Reshaping a helical minibinder against NifU

The starting design is a 93-residue helical minibinder that lays its second helix against the nitrogen fixation protein NifU, with the following loop and third helix alongside. Every structure and binding effect described here is computed, and none has been measured.

Target: MDMYAETILEHYRHPHNHGKLAGNVEHRESNPLCGDVITIYLMIENNKVKDVKFVGKGCAISQAATSLLTDEIKGKSLDEIKNLDKQFALELLGVEISAARMKCALLGIKALKLTVYDYLTRQDKTLKEKEFEVEDA

Starting design: SEEEDRRVLRILRERREEVRELIRELKRENRRERRRRGEDENDDSEEALRRRMVLLFEDTLRELRRRIGIPNLMGKLVQRYIVELVDEVLAEQ

This is the structural model for those sequences.
Amino acid sequence: MDMYAETILEHYRHPHNHGKLAGNVEHRESNPLCGDVITIYLMIENNKVKDVKFVGKGCAISQAATSLLTDEIKGKSLDEIKNLDKQFALELLGVEISAARMKCALLGIKALKLTVYDYLTRQDKTLKEKEFEVEDA
Amino acid sequence: SEEEDRRVLRILRERREEVRELIRELKRENRRERRRRGEDENDDSEEALRRRMVLLFEDTLRELRRRIGIPNLMGKLVQRYIVELVDEVLAEQ
Repeated sequence: MDMYAETILEHYRHPHNHGKLAGNVEHRESNPLCGDVITIYLMIENNKVKDVKFVGKGCAISQAATSLLTDEIKGKSLDEIKNLDKQFALELLGVEISAARMKCALLGIKALKLTVYDYLTRQDKTLKEKEFEVEDA
Repeated sequence: SEEEDRRVLRILRERREEVRELIRELKRENRRERRRRGEDENDDSEEALRRRMVLLFEDTLRELRRRIGIPNLMGKLVQRYIVELVDEVLAEQ
């Protein structure tokens, strides 16, 4: 039996960290070719992921990859998440991914990195606003 | 590749006892988690046993990447060796 394939089925049938989270940032990403959808919810504190949840629909590859990913990122710094690459996501799946399935396999890590980017963008705007107010003094 | 798989397999075999002890630690953690969730510890159905095997296999891969620094565990020979070790630990009790 291929244990990586069994792991994918397990995470598809019983996804980890599944649900909505009243955190401080969320991002929805979809794959228009297959219609897969993933929303990542993060609670970020002290530049680290304190909690993560996701909801979604789609093929077993996209949903299982996201489920596996959410187990890996709890406690990671935002810099660590920005430096994750596609090979990290593919190694979690552990099976060969065809070109036709590649976008499905990478949807979750794409959504995650965009969620982190959205958070950082909001923080940068806040810091610039505070700097402007101080200068007026 | 076959060369990369053989290198990874050699590393795992050289550290066999370290890997087995890691699997035992993870087995204990998974059992505590099942108790905390209120799952039936006496459920010896084929599906329950399969799920325990799959979850222990997954946890082992995660910790091998983290603790031992073996980044590529995708090979069939590597997978078969890790499954063998997981099976051995599960048979211990």

The binder's helix 2 runs along the target helix carrying M3, Y4, E6, T7, E10 and H11, and reaches across to the target's L68, D71 and E72. The binder's loop lies by the target's E91 and G94, while helix 3 meets the target's D2, M3 and Y4. Each round makes a substitution in the current lead, which at first is this design.

Round 1. M74→Q changes a binder loop residue that rests against the target's E91 and G94. In this model, the substitution appears to leave the binder far worse at binding. The variant has no reliable placement on the target, so its contacts cannot be read. A long, flexible amide may be a poor replacement for methionine's nonpolar surface here. M74 stays.

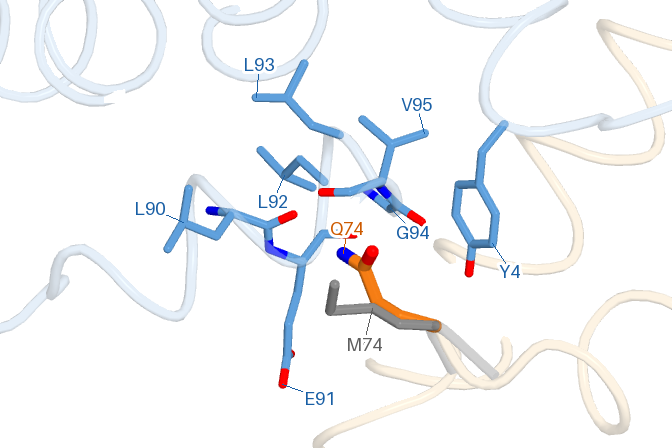
M74→Q laid onto the earlier design's pose near the target's Y4, E91 and G94, with the old side chain gray, the new one orange and target residues blue. Here and below, any dashes link polar atoms that lie close in one sampled model; the description keeps to bonds found in a majority of the models.

Round 2. E58→Y alters a helix 2 glutamate that touches the target's T7, H11 and L68 and hydrogen-bonds to H11, with the target's D71 close by. The variant is predicted to associate far more readily than the current lead. Tyrosine gives up the hydrogen bond to H11 but keeps the packing, extends it to the target's H16 and hydrogen-bonds to D71. The binder's R62 trades its salt bridge with D71 for a hydrogen bond to that residue's backbone, and the binder's N72 meets the target's E91. The gain probably comes from replacing repulsion between acids with a hydrogen bond while a ring fills the space. This becomes the current lead.

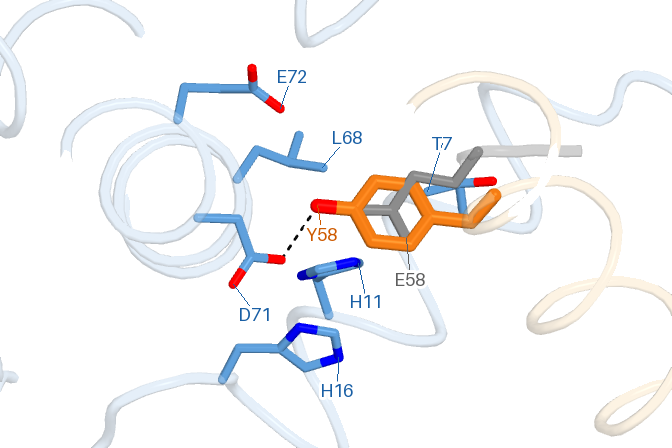
E58→Y with the target's T7, H11, H16, L68 and D71.

Round 3. R51→S replaces a helix 2 arginine that lies against the target's E10 and H14 and forms a salt bridge with E10. With it, the binder likely ranks far below the current lead. Serine still hydrogen-bonds to E10, but the charge pairing and packing disappear, as does the contact between the binder's N72 and the target's E91. A short, neutral hydroxyl seems unable to stand in for arginine's reach and charge. R51 is retained.

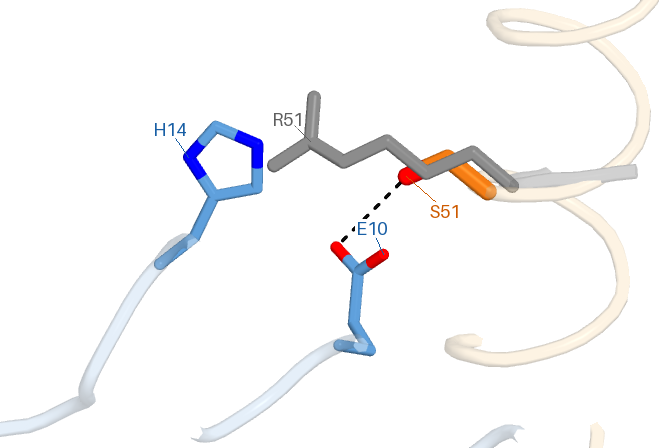
R51→S beside the target's E10 and H14.

Round 4. L55→Y changes a helix 2 leucine that leans on the target's E10. The substitution is predicted to weaken binding. Tyrosine still lies against E10 and even adds a hydrogen bond to it, so the contacts do not explain the loss. The rigid ring may be awkward to accommodate, and the lead keeps its leucine.

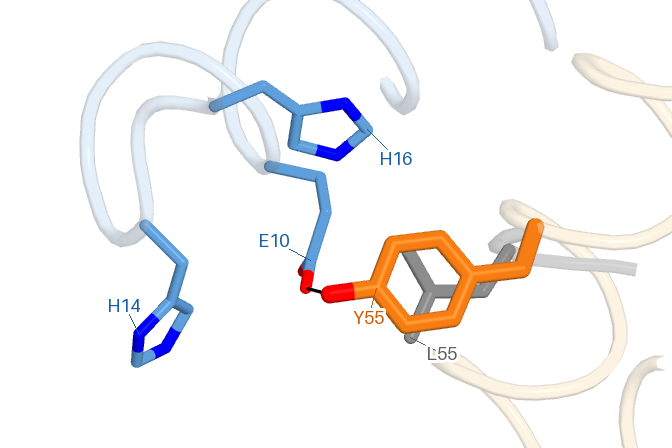
L55→Y near the target's E10, H14 and H16.

Round 5. L55→R acts on the same leucine and its contact with the target's E10. The binder is expected to grip the target about as tightly as the current lead does. Arginine lies against the target's H16 instead and forms no salt bridge with E10. One contact seems simply to replace another, and L55 stays.

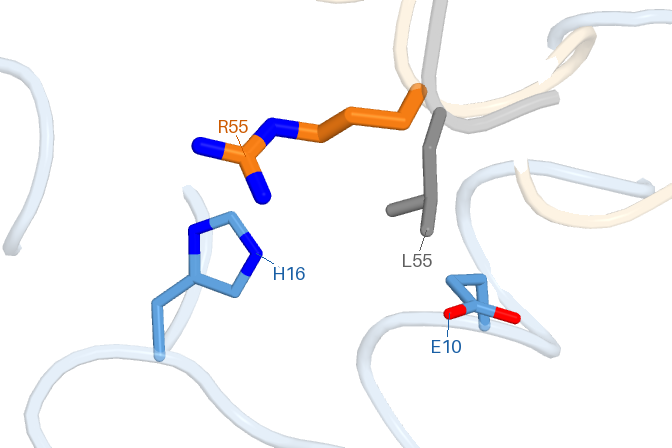
L55→R with the target's E10 and H16.

Round 6. M53→R swaps a helix 2 methionine that only grazes the target's M3 in the current lead. In this model, the binder appears better at binding. Arginine settles against M3, with no new salt bridge. Its long aliphatic stem can plausibly cover the methionine while the charged tip stays in water. R53 joins Y58 in the current lead.

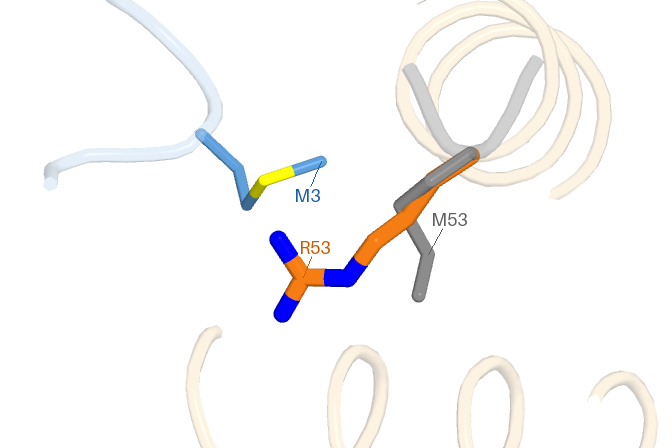
M53→R next to the target's M3.

Round 7. R62→L replaces a helix 2 arginine that lies against the target's D71, hydrogen-bonds to its backbone and forms a salt bridge with the target's E72. The variant is predicted to associate far less readily than the current lead. No dependable binding arrangement emerges. Leucine can offer this acidic patch neither a positive charge nor a side-chain hydrogen bond, which probably accounts for the loss. The arginine remains.

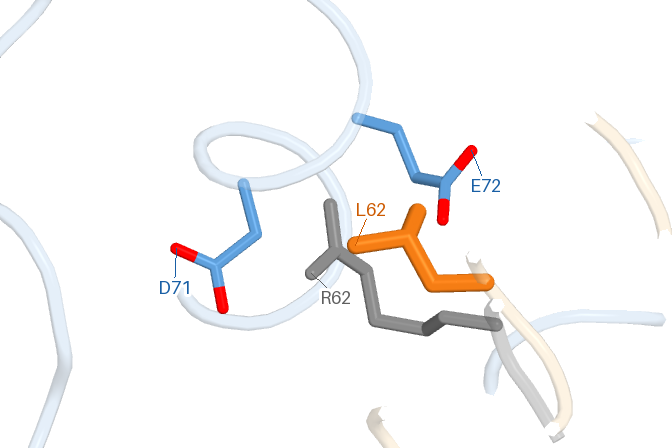
R62→L by the target's D71 and E72.

Round 8. R50→K changes a helix 2 residue that just brushes the target's E6. With lysine here, the binder likely ranks alongside the current lead. A salt bridge to E6 does form, but ion pairs at the rim of an interface often add little, because water competes for both partners. The substitution is not carried forward.

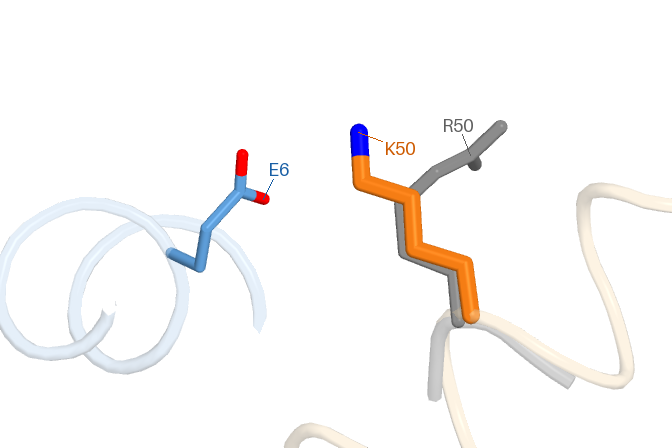
R50→K and the target's E6.

Round 9. L61→K alters a helix 2 leucine that sits against the target's Y4. The calculations predict weaker binding. Lysine still touches Y4, so the contacts alone give no explanation. The cost may lie in bringing a charge into a partly sheltered spot. L61 is kept.

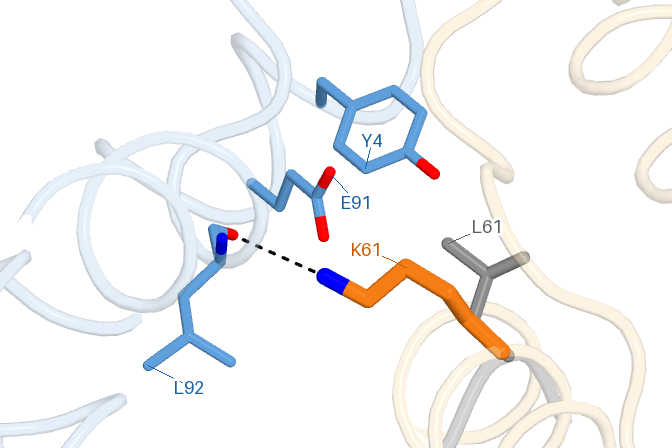
L61→K among the target's Y4, E91 and L92.

Round 10. M74→T returns to the binder's loop methionine, which now touches only the target's G94. The binder is expected to grip more tightly than the current lead does. Threonine keeps G94 and also meets the target's Y4, as does the binder's F57. Since glutamine fared so poorly in the starting design, polarity alone is an unlikely reason. A compact, branched side chain may let the loop nestle closer to Y4. The current lead now carries R53, Y58 and T74.

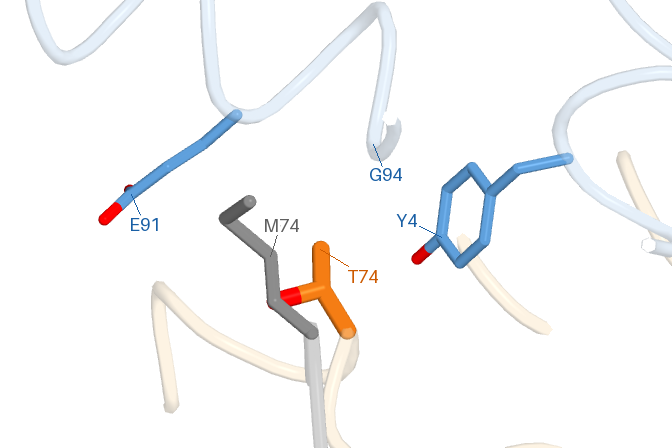
M74→T with the target's Y4, E91 and G94.

Round 11. E84→R reverses the charge of a helix 3 residue with no persistent target contact. In this model, the binder appears no better or worse at binding. Arginine makes no lasting contact either, so the position is probably too remote for its charge to matter. The lead is unchanged.

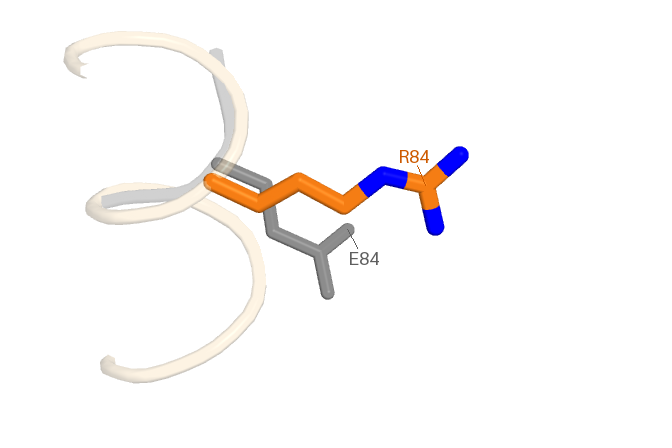
E84→R, with no target residue close enough to be drawn.

Round 12. F57→Q replaces a helix 2 ring that rests on the target's M3 and Y4. The variant is predicted to associate less readily than the current lead. Glutamine holds only M3, and the binder shifts. Its R53 and V54 leave M3, and V54 also leaves the target's T7. The binder's Y58 picks up the target's Y4 and L92 backbone, and its R50 pairs with the target's E10, but these gains apparently do not compensate. The ring seems to set how helix 2 sits, and F57 stays.

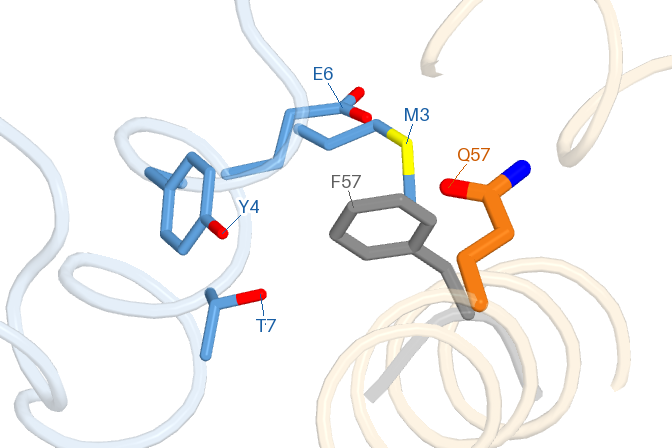
F57→Q near the target's M3, Y4, E6 and T7.

Round 13. L61→T shortens the binder leucine lying against the target's Y4. The variant likely ranks level with the current lead. Threonine hardly reaches Y4, and the binder's T74 loses touch with it too. Taken with the lysine result, this suggests that the position tolerates lighter packing better than a long, charged side chain. The lead keeps L61.

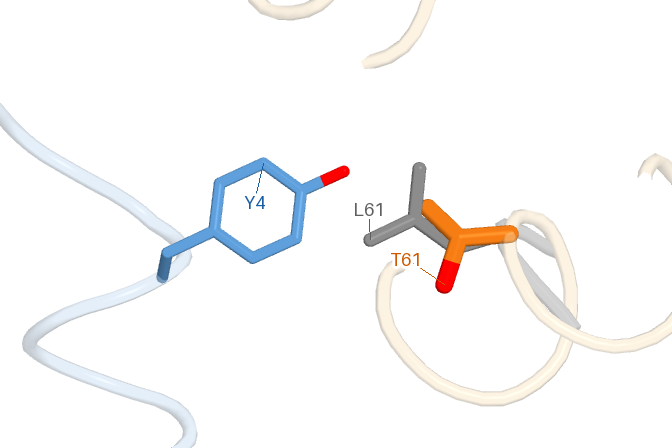
L61→T beside the target's Y4.

Round 14. V54→A trims a helix 2 valine nestled among the target's M3, E6, T7 and E10. The substitution is predicted to weaken binding greatly. Alanine reaches only E6. Valine's branches probably fit between turns of the target helix, and removing them would leave a gap in the middle of the interface. V54 is retained.

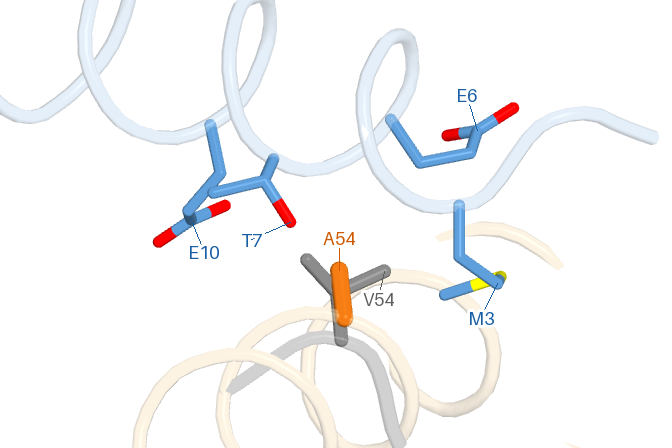
V54→A among the target's M3, E6, T7 and E10.

Round 15. R53→F changes the binder arginine lying against the target's M3. The binder is expected to grip more loosely than the current lead does. Phenylalanine still touches M3, and the binder's Q79 now does too, but its F57 loses the target's Y4 and its T74 loses both Y4 and G94. A rigid ring may cover M3 only by disturbing nearby packing, where flexible arginine can adapt. R53 stays.

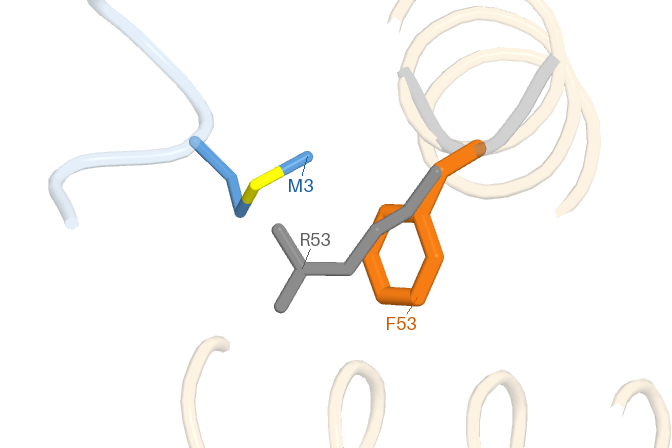
R53→F against the target's M3.

Round 16. F57→S puts a small side chain in place of the binder ring resting on the target's M3 and Y4. In this model, the binder appears far worse at binding. Serine touches only M3, and the binder shifts again. Its Y58 moves onto the target's Y4 and L92 backbone and its L61 meets M3, while R53, V54 and Y58 lose the target's M3, E10 and H11, respectively. That serine costs more than glutamine suggests bulk matters here as well as nonpolar character. F57 is kept.

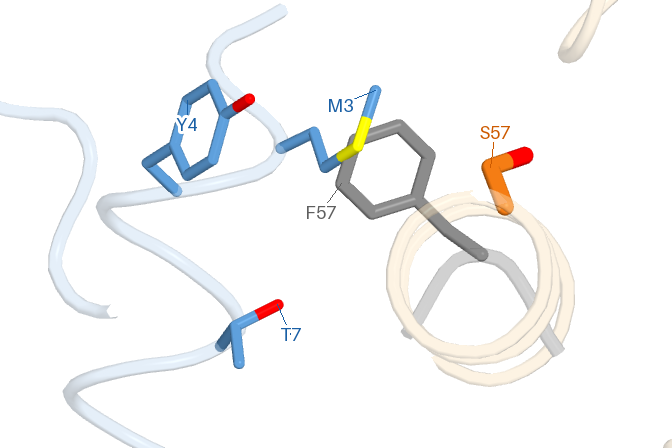
F57→S near the target's M3, Y4 and T7.

The best design overall is the lead from round 10, M53→R + E58→Y + M74→T. It has a confidently modelled interface and is predicted to bind far better than the starting design.

Final design: SEEEDRRVLRILRERREEVRELIRELKRENRRERRRRGEDENDDSEEALRRRRVLLFYDTLRELRRRIGIPNLTGKLVQRYIVELVDEVLAEQ

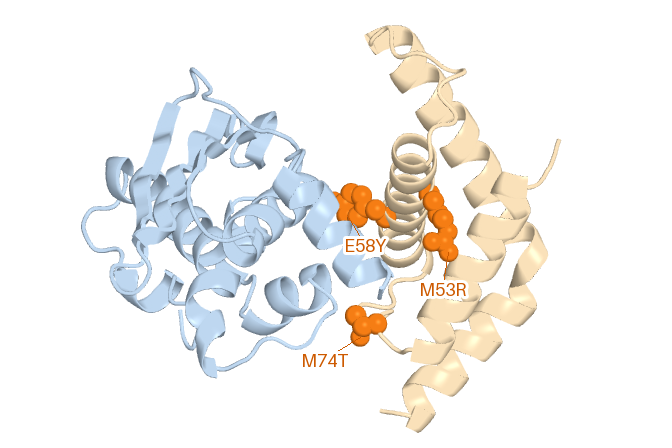
The whole final complex, with the target pale blue, the binder pale orange and side chains that differ from the start as orange spheres.

For this target, the predictions favor a nonpolar center flanked by positive charges. The center needs a branched side chain like valine at binder position 54, fitted against the target's first helix, and a ring like phenylalanine at 57, covering the target's M3 and Y4. On the flanks, the binder's R51 answers the target's E10, and its R62 answers D71 and E72. Binder position 58 is best served by tyrosine, which packs by the target's histidines and hydrogen-bonds to D71. Flexible arginine suits position 53 and compact threonine suits 74, while 50 and 84 are indifferent to the changes tried.

The predictions argue against shrinking the binder's 54 or 57, removing either flanking arginine, or placing an acid near the target's D71. They also disfavor the rings tried at binder positions 53 and 55, lysine at 61 and glutamine at 74. An extra hydrogen bond or salt bridge at the edge is no guarantee of better predicted binding.